A lysine, next to a tryptophan on one of the target's helices, lay at the heart of this site and met both chains of an antibody Fv. The target was a winged helix-turn-helix domain-containing protein from Spirosoma.

Target sequence: MNASLKQITPSIVCLAATTLILAEGATSSLIVKQYLRNRGYLAYQSEISKWLLTVALQQGWAINDNGMFKVYYFPTLQTLPQ

Starting Fv: VH: EVKLEESGGGLVQAGGSMKLSCVASGFTFRNYFMNWVRQSPEKGLEWVAEILSASDGYATHYAESVKGRFSISRDDSRSTVYLQMNNLRAEDTGIYYCTRVSGNGGYRFDYWGQGTSVTVSS VL: DIVLTQSPASLAVSPGQRATISCRPSESVDDDGLYFMNWFQQKPGQPPKLLIYAASKLHSGVPARFTGSGSGTDFSLNIHPMEEDDIAMYFCQQNFSLSYTFGGGTKLEIK

Predicted complex (target, then binder):
């Protein structure tokens, strides 16, 4: 029996990404999407990518984009939340 | 300097087709989401379509009012985003802006082109 | 779609005084301290320009006399002190949903 999938929210994406950065040093939209899908969320690439970009701005994260991946991480000299 | 320049607008008869282009410079185009937003006196500003970056799989979204009729695409080698508009209606009349989503730290329309005018005659 | 209701439609303010523009979404556009409301300025013959993002954060190069505030379904843009250069249309915009929407606009004039 398929369980009803939960809808993602920006705060769920923020928590997932934060968890993955703390555990692995960095994350990506694909990793965040897989993490959330494995936990019963209905996660689409477009929503994850949009909200992760917004979350990174609001949390002060850094982004490295080599044209194949966006890699999200905490900056070397962390600043207080703004 | 970031620059976005739309072209391809003009007069078209209802039911017709038109393809808009937006040429970008001053940033690493393949890393940015690109959008079309239109403006008319009757409806104001309306988001039309979005295409994500290469690193996000070039996924696309459309406003419900244009879904099935419009197609957004991009050519990263030419730093150009396109809007193919089919089965045009009078309500599609307006100024069409191409706009960039911020490339550092967030989703926001931080740069806009000057717009290209589309008039759909009935 | 999330409908954004701006008020007033038109506002005239004397120089040096305060202008306040309201934007009310039909449903909440924030989530646990994350805000998805932006403000744009548009002068005649120009495209919109970003002023405020994330409800209250000032975009680069925007004067500090612009302030954004609010949460949930009640947001405002405040301009103090009002200057002649601030004559424009102002639009709110939400990026909470994938169907991004704009407010109807507020025309700001010098009294």
């Amino acid at each position: 029996m398929n369980a009803s999938l939960k809808q993602i929210t920006p705060s769920i994406v923020c928590l997932a990404a934060t968890t993955l950065i703390l555990a692995e040093g960095a994350t990506s939209s694909l990793i965040v999407k897989q993490y959330l899908r494995n936990r019963g969320y209905l996660a689409y690439q477009s929503e994850i990518s949009k909200w992760l970009l917004t979350v990174a701005l609001q949390q002060g994260w850094a982004i490295n984009d080599n044209g194949m991946f966006k890699v999200y991480y905490f900056p070397t000299l962390q600043t207080l939340p703004q | 300097e970031v620059k976005l320049e739309e072209s391809g607008g003009g007069l078209v008869q209802a039911g017709g087709s038109m393809k808009l282009s937006c040429v970008a410079s001053g940033f690493t185009f393949r890393n940015y989401f690109m959008n079309w937003v239109r403006q008319s006196p009757e409806k104001g500003l309306e988001w039309v379509a979005e295409i994500l970056s290469a690193s996000d799989g070039y996924a696309t979204h459309y406003a419900e009012s244009v879904k099935g009729r419009f197609s957004i695409s991009r050519d990263d080698s030419r730093s150009t985003v396109y809007l193919q508009m089919n089965n045009l209606r009078a309500e599609d009349t307006g100024i069409y802006y191409c706009t960039r989503v911020s490339g550092n730290g967030g989703y926001r329309f931080d740069y806009w082109g000057q717009g290209t005018s589309v008039t759909v005659s009935s | 779609d999330i409908v954004l209701t701006q008020s007033p439609a038109s506002l005239a303010v004397s120089p040096g005084q305060r202008a306040t523009i309201s934007c009310r979404p039909s449903e909440s556009v924030d989530d646990d301290g994350l805000y998805f409301m932006n403000w744009f300025q548009q002068k005649p013959g120009q495209p919109p320009k970003l002023l405020i993002y994330a409800a209250s954060k000032l975009h680069s190069g925007v004067p500090a006399r612009f302030t954004g505030s609010g949460s949930g379904t009640d947001f405002s843009l405040n301009i103090h002190p009002m200057e002649e250069d601030d004559i424009a249309m102002y639009f709110c915009q939400q990026n909470f949903s994938l169907s991004y929407t704009f407010g109807g606009g507020t025309k700001l004039e010098i009294k």

All structures and binding changes here were computed, and none was measured in the lab. Heavy and light chain residues carry the prefixes H: and L:, target residues have none, and numbering runs sequentially along each chain.

At the start, CDR-L3 gathered around that lysine, K50, and its neighbor W51. CDR-L1 covered P10, S11 and Q58, while CDR-H2 reached S49, D65 and K70.

The first step was H:R30→S + H:S55→D + L:L98→I, and predicted binding came out far weaker than for the starting Fv. H:R30 had grazed N66 and G67, H:S55 had hydrogen-bonded to D65 and K70, and L:L98 had rested against E47 and K50. The variant could not be placed reliably, so its new contacts were unknown.

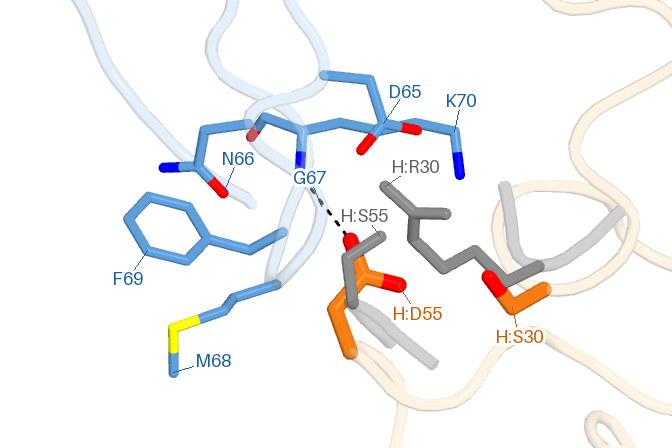
H:S55→D and H:R30→S beside target residues D65 to K70, with old side chains gray, new ones orange and the target's residues blue. Here and below, any dashes link polar atoms that lie close in one sampled model; the text goes by what most predictions agree on, which may be fewer bonds.

L:D31→T + L:Y53→W + L:F96→Y yielded a binder predicted to grip more firmly, and it became the working design. In CDR-L1, threonine kept contact with P10 but lost the hydrogen bonds to T9 and S11, while L:D32 gained one to S11. The framework tryptophan still lay against L57, perhaps covering it better with its larger ring. In CDR-L3, L:Y96 held only the backbone bond to K50. These contacts did not clearly explain the gain.

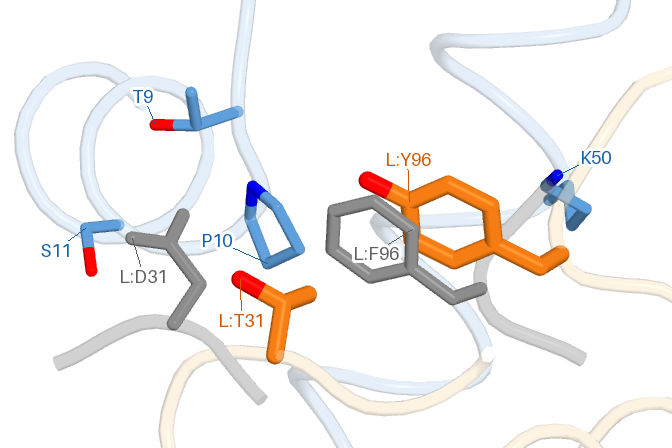
L:D31→T and L:F96→Y with T9, P10, S11 and K50.

Binding-wise, H:S55→D + H:S102→A + H:N104→T was predicted to be severely impaired. H:S55 had been hydrogen-bonding to D65, whereas the two CDR-H3 residues had offered only a light touch on I63 from H:N104. No trustworthy complex emerged to reveal the cause.

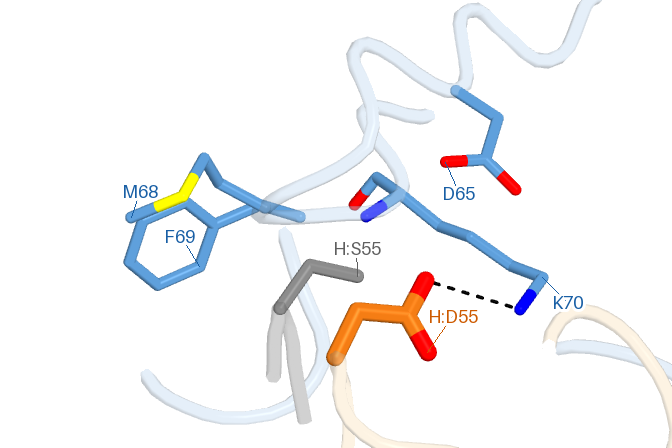
H:S55→D with D65, M68, F69 and K70.

With H:S55→D + H:G105→T + L:L34→F + L:Y96→Q, computed binding came out far below that of the working design. H:G105 had skimmed L53, L57 and I63, L:L34 had leaned on Q58, and L:Y96 had bonded to K50 through its backbone. The variant's placement was uncertain, leaving these changes impossible to separate.

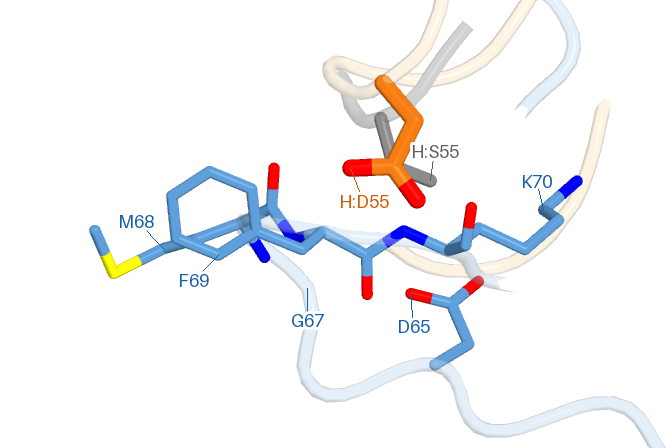
H:S55→D near D65, F69 and K70, with the variant laid onto the earlier pose.

H:R30→K + H:N104→F + H:G105→L + L:D32→F gave a much looser predicted grip and no dependable pose. H:R30 had hydrogen-bonded to the backbone of G67, and L:D32 to S11, a bond phenylalanine's side chain cannot make. The added bulk in CDR-H3 may also have fitted poorly near I63.

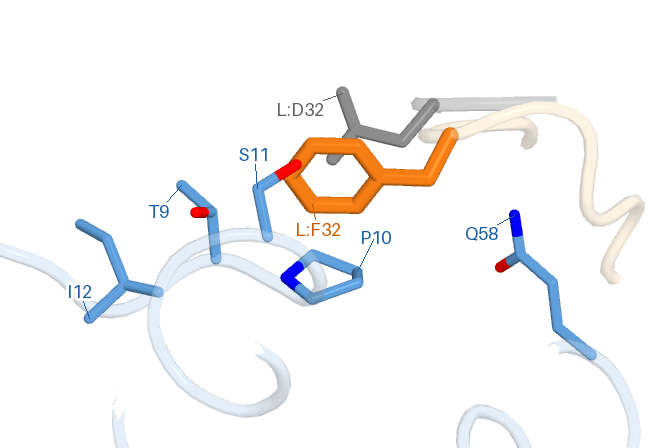
L:D32→F near T9, P10, S11 and Q58, with the variant laid onto the earlier pose.

The H:L52→D + H:G105→P variant was badly impaired in the prediction. H:L52, in CDR-H2, had nestled against Q45 and S46. Replacing its greasy surface with a charge, or stiffening CDR-H3 with proline, could have been responsible, but the complex was too uncertain to tell.

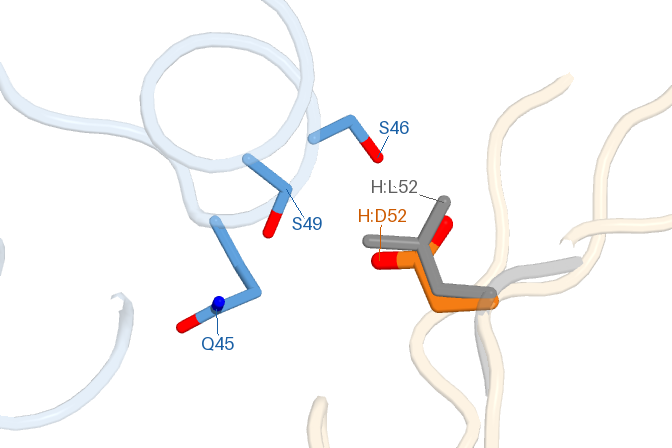
H:L52→D near Q45, S46 and S49, with the variant laid onto the earlier pose.

With H:S55→Q + H:D56→E + H:Y107→E, modelled binding came out far weaker, with no settled placement. H:D56 had hydrogen-bonded to S29 and S49 and formed a salt bridge with K70. Glutamate kept the charge but may have overshot those partners. The variant also lost the CDR-H3 ring that had lain against K50.

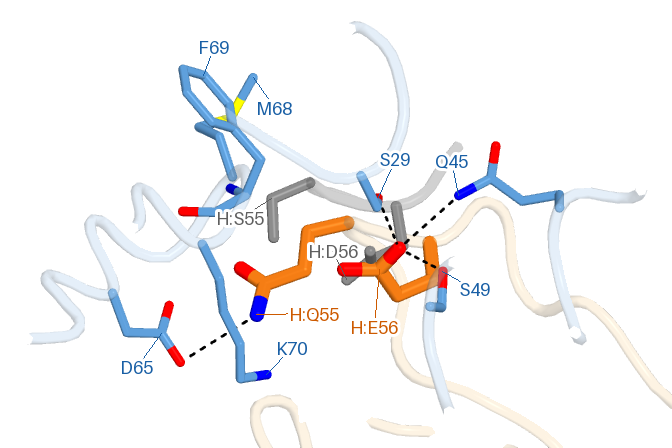
H:S55→Q and H:D56→E among S29, Q45, S49, D65 and K70.

H:D56→N + L:Y100→S yielded a binder expected to hold on far less firmly. Asparagine has aspartate's shape without its charge, and serine removed a CDR-L3 ring at the edge of K50. Either loss might have mattered, since no reliable pose distinguished them.

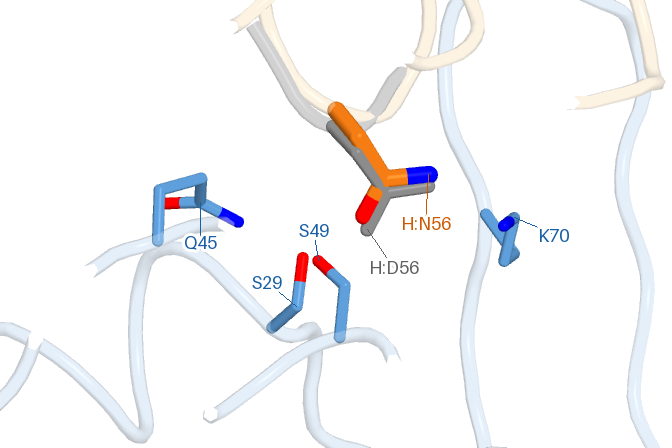
H:D56→N near S29, Q45, S49 and K70, with the variant laid onto the earlier pose.

Predicted binding of H:G105→H + H:Y107→F + L:L98→Y + L:Y100→N was heavily impaired. H:Y107 and L:Y100 had bordered K50, and L:L98 had sat against S46 and E47. Reshaping so much around one helix plausibly spoiled the fit, though the new arrangement remained unresolved.

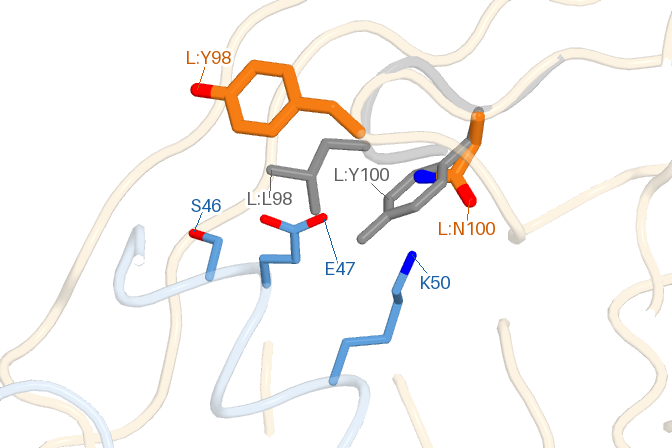
L:L98→Y and L:Y100→N near S46, E47 and K50, with the variant laid onto the earlier pose.

With H:S55→G + H:Y107→L + L:Y96→F, computed binding again came out far weaker, without a credible pose. Glycine removed the hydroxyl beside D65, and leucine replaced the ring on K50. L:F96 had been compatible with the starting complex, making it a less obvious suspect.

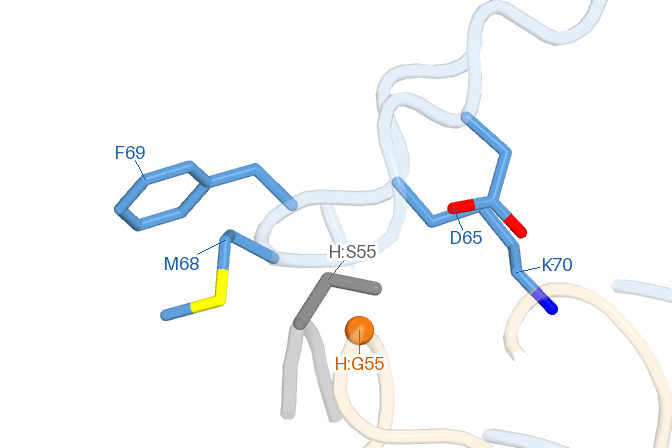
H:S55→G with D65, M68, F69 and K70.

H:S55→D + H:R108→P + L:T31→D + L:L98→I produced a firmer predicted grip and became the working design. H:D55 traded serine's bond to D65 for a salt bridge with K70 and a hydrogen bond to its backbone, while H:R30 and H:N31 engaged D65. The restored L:D31 recovered its bonds to T9 and S11, and L:I98 added contact with K50. Position H:108, in CDR-H3, had no lasting target contact before or after.

No single substitution could claim the gain. H:S55→D had also appeared in three losing variants, so its effect probably depended on the surrounding sequence.

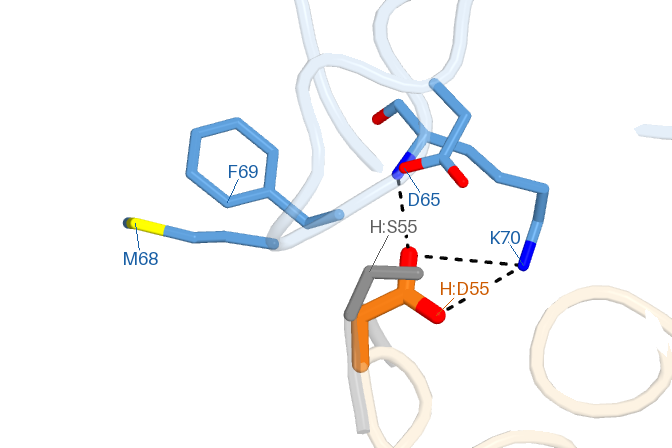
H:S55→D with D65, M68, F69 and K70.

Binding-wise, H:Y32→S + H:G105→D was predicted to be greatly improved, and the working design took on both. Position H:32, in CDR-H1, stayed clear of the target, and H:D105 only brushed L53, L57 and I63. Elsewhere, H:N31 gained a backbone hydrogen bond to K70, and H:D56 exchanged its K70 salt bridge for a hydrogen bond to Q45. The new side chains' contacts did not explain so large a gain, which may have reflected how the loops settled.

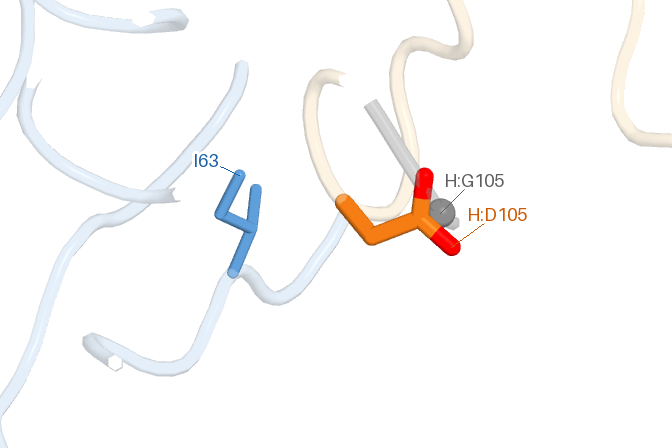
H:G105→D beside I63.

With H:N31→E + H:Y107→A + L:Y35→L + L:Y100→D, predicted binding came out far weaker. H:N31 had hydrogen-bonded to D65, whereas glutamate set a negative charge beside it, probably causing repulsion. H:A107 lost the tyrosine's contact with L57, and L:D100 only grazed K50 despite its complementary charge. In CDR-L1, L:L35 preserved the backbone bond to Q58.

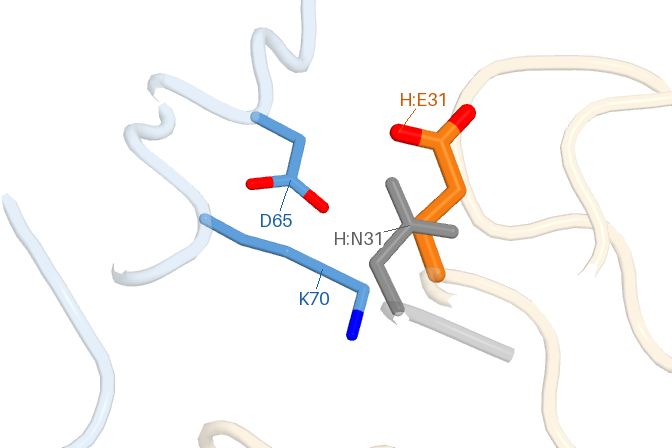
H:N31→E with D65 and K70.

H:D56→P + H:V101→D yielded a far looser computed grip, in a different pose. Proline gave up the hydrogen bonds to Q45 and S49 and found no steady partner. In CDR-H3, H:V101 had lightly touched L53, while its replacement came near R37 instead.

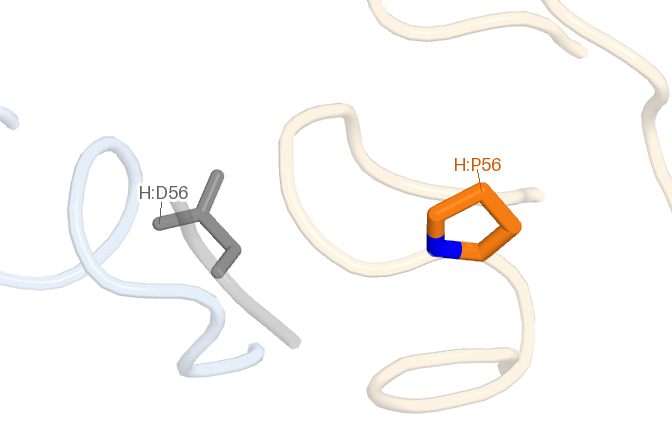
H:D56→P, with the old binder laid onto the new pose and no target residue close enough to draw.

The L:L34→A + L:I98→L variant was impaired in predicted binding. L:L34 had fitted among P10, V55 and Q58, but alanine scarcely reached Q58. L:L98 kept isoleucine's contacts and added others, so the lost CDR-L1 packing seemed the likelier cause.

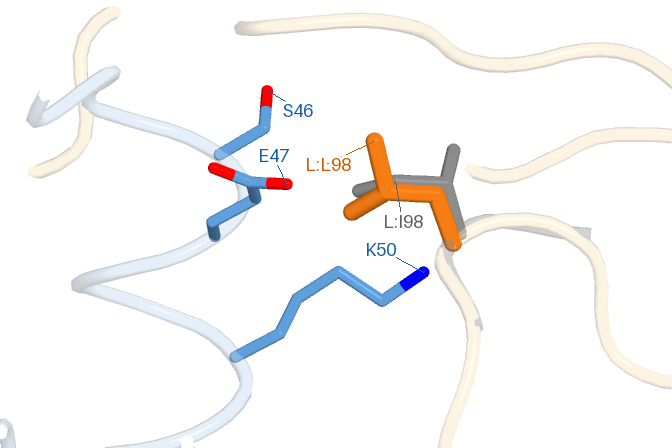
L:I98→L with S46, E47 and K50.

With H:L52→G + L:Y35→P, modelled binding came out far weaker. Glycine abandoned leucine's contacts with S46 and K50, and the bonds from H:D56 to Q45 and H:H61 to S46 also vanished. L:P35 still bonded to Q58 through its backbone, pointing suspicion toward H:G52, although proline may have strained CDR-L1.

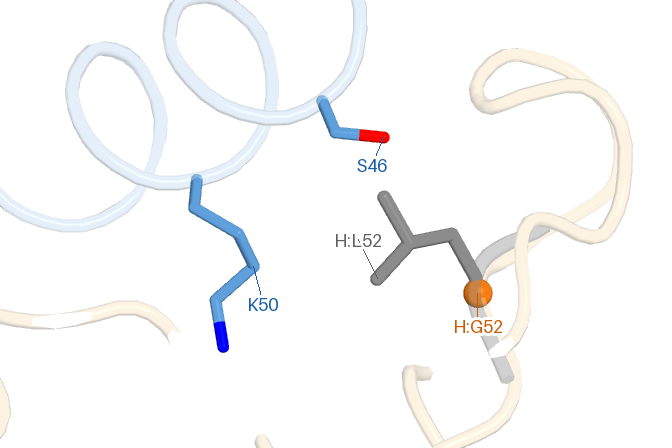
H:L52→G with S46 and K50.

The best design was therefore the one from step twelve, predicted to bind far better than the start, with a confidently modelled interface. It carried H:Y32→S + H:S55→D + H:G105→D + H:R108→P + L:Y53→W + L:F96→Y + L:L98→I.

Final Fv: VH: EVKLEESGGGLVQAGGSMKLSCVASGFTFRNSFMNWVRQSPEKGLEWVAEILSADDGYATHYAESVKGRFSISRDDSRSTVYLQMNNLRAEDTGIYYCTRVSGNDGYPFDYWGQGTSVTVSS VL: DIVLTQSPASLAVSPGQRATISCRPSESVDDDGLYFMNWFQQKPGQPPKLLIWAASKLHSGVPARFTGSGSGTDFSLNIHPMEEDDIAMYFCQQNYSISYTFGGGTKLEIK

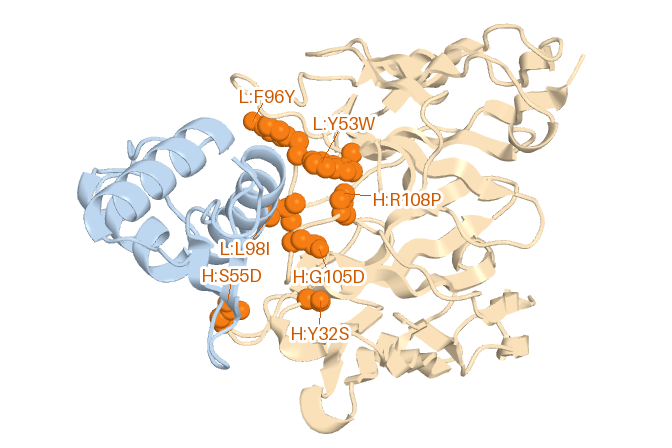
The whole final complex, with the target pale blue, the binder pale orange and side chains that differ from the start as orange spheres.

For this target, the predictions favored enclosing K50 with aromatic and aliphatic side chains (H:F33, H:L52, L:Y100) and pairing its charge with H:E50. They favored hydrophobic cover for P10, W51 and L57, supplied by L:L34, L:F36, L:Y96, L:W53 and H:Y107. The polar patches suited short hydrogen-bonding residues: L:D31 for T9 and S11, H:D56 for Q45 and S49, and H:D55 for K70, with H:R30 and H:N31 attending to D65. Away from firm contact, they favored H:S32 together with H:D105.

The predictions argued against an acid at H:31, against replacing H:D56, and against stripping bulk from H:L52, H:Y107, L:L34 or L:Y100. Because every step combined substitutions, each of these preferences remains an inference.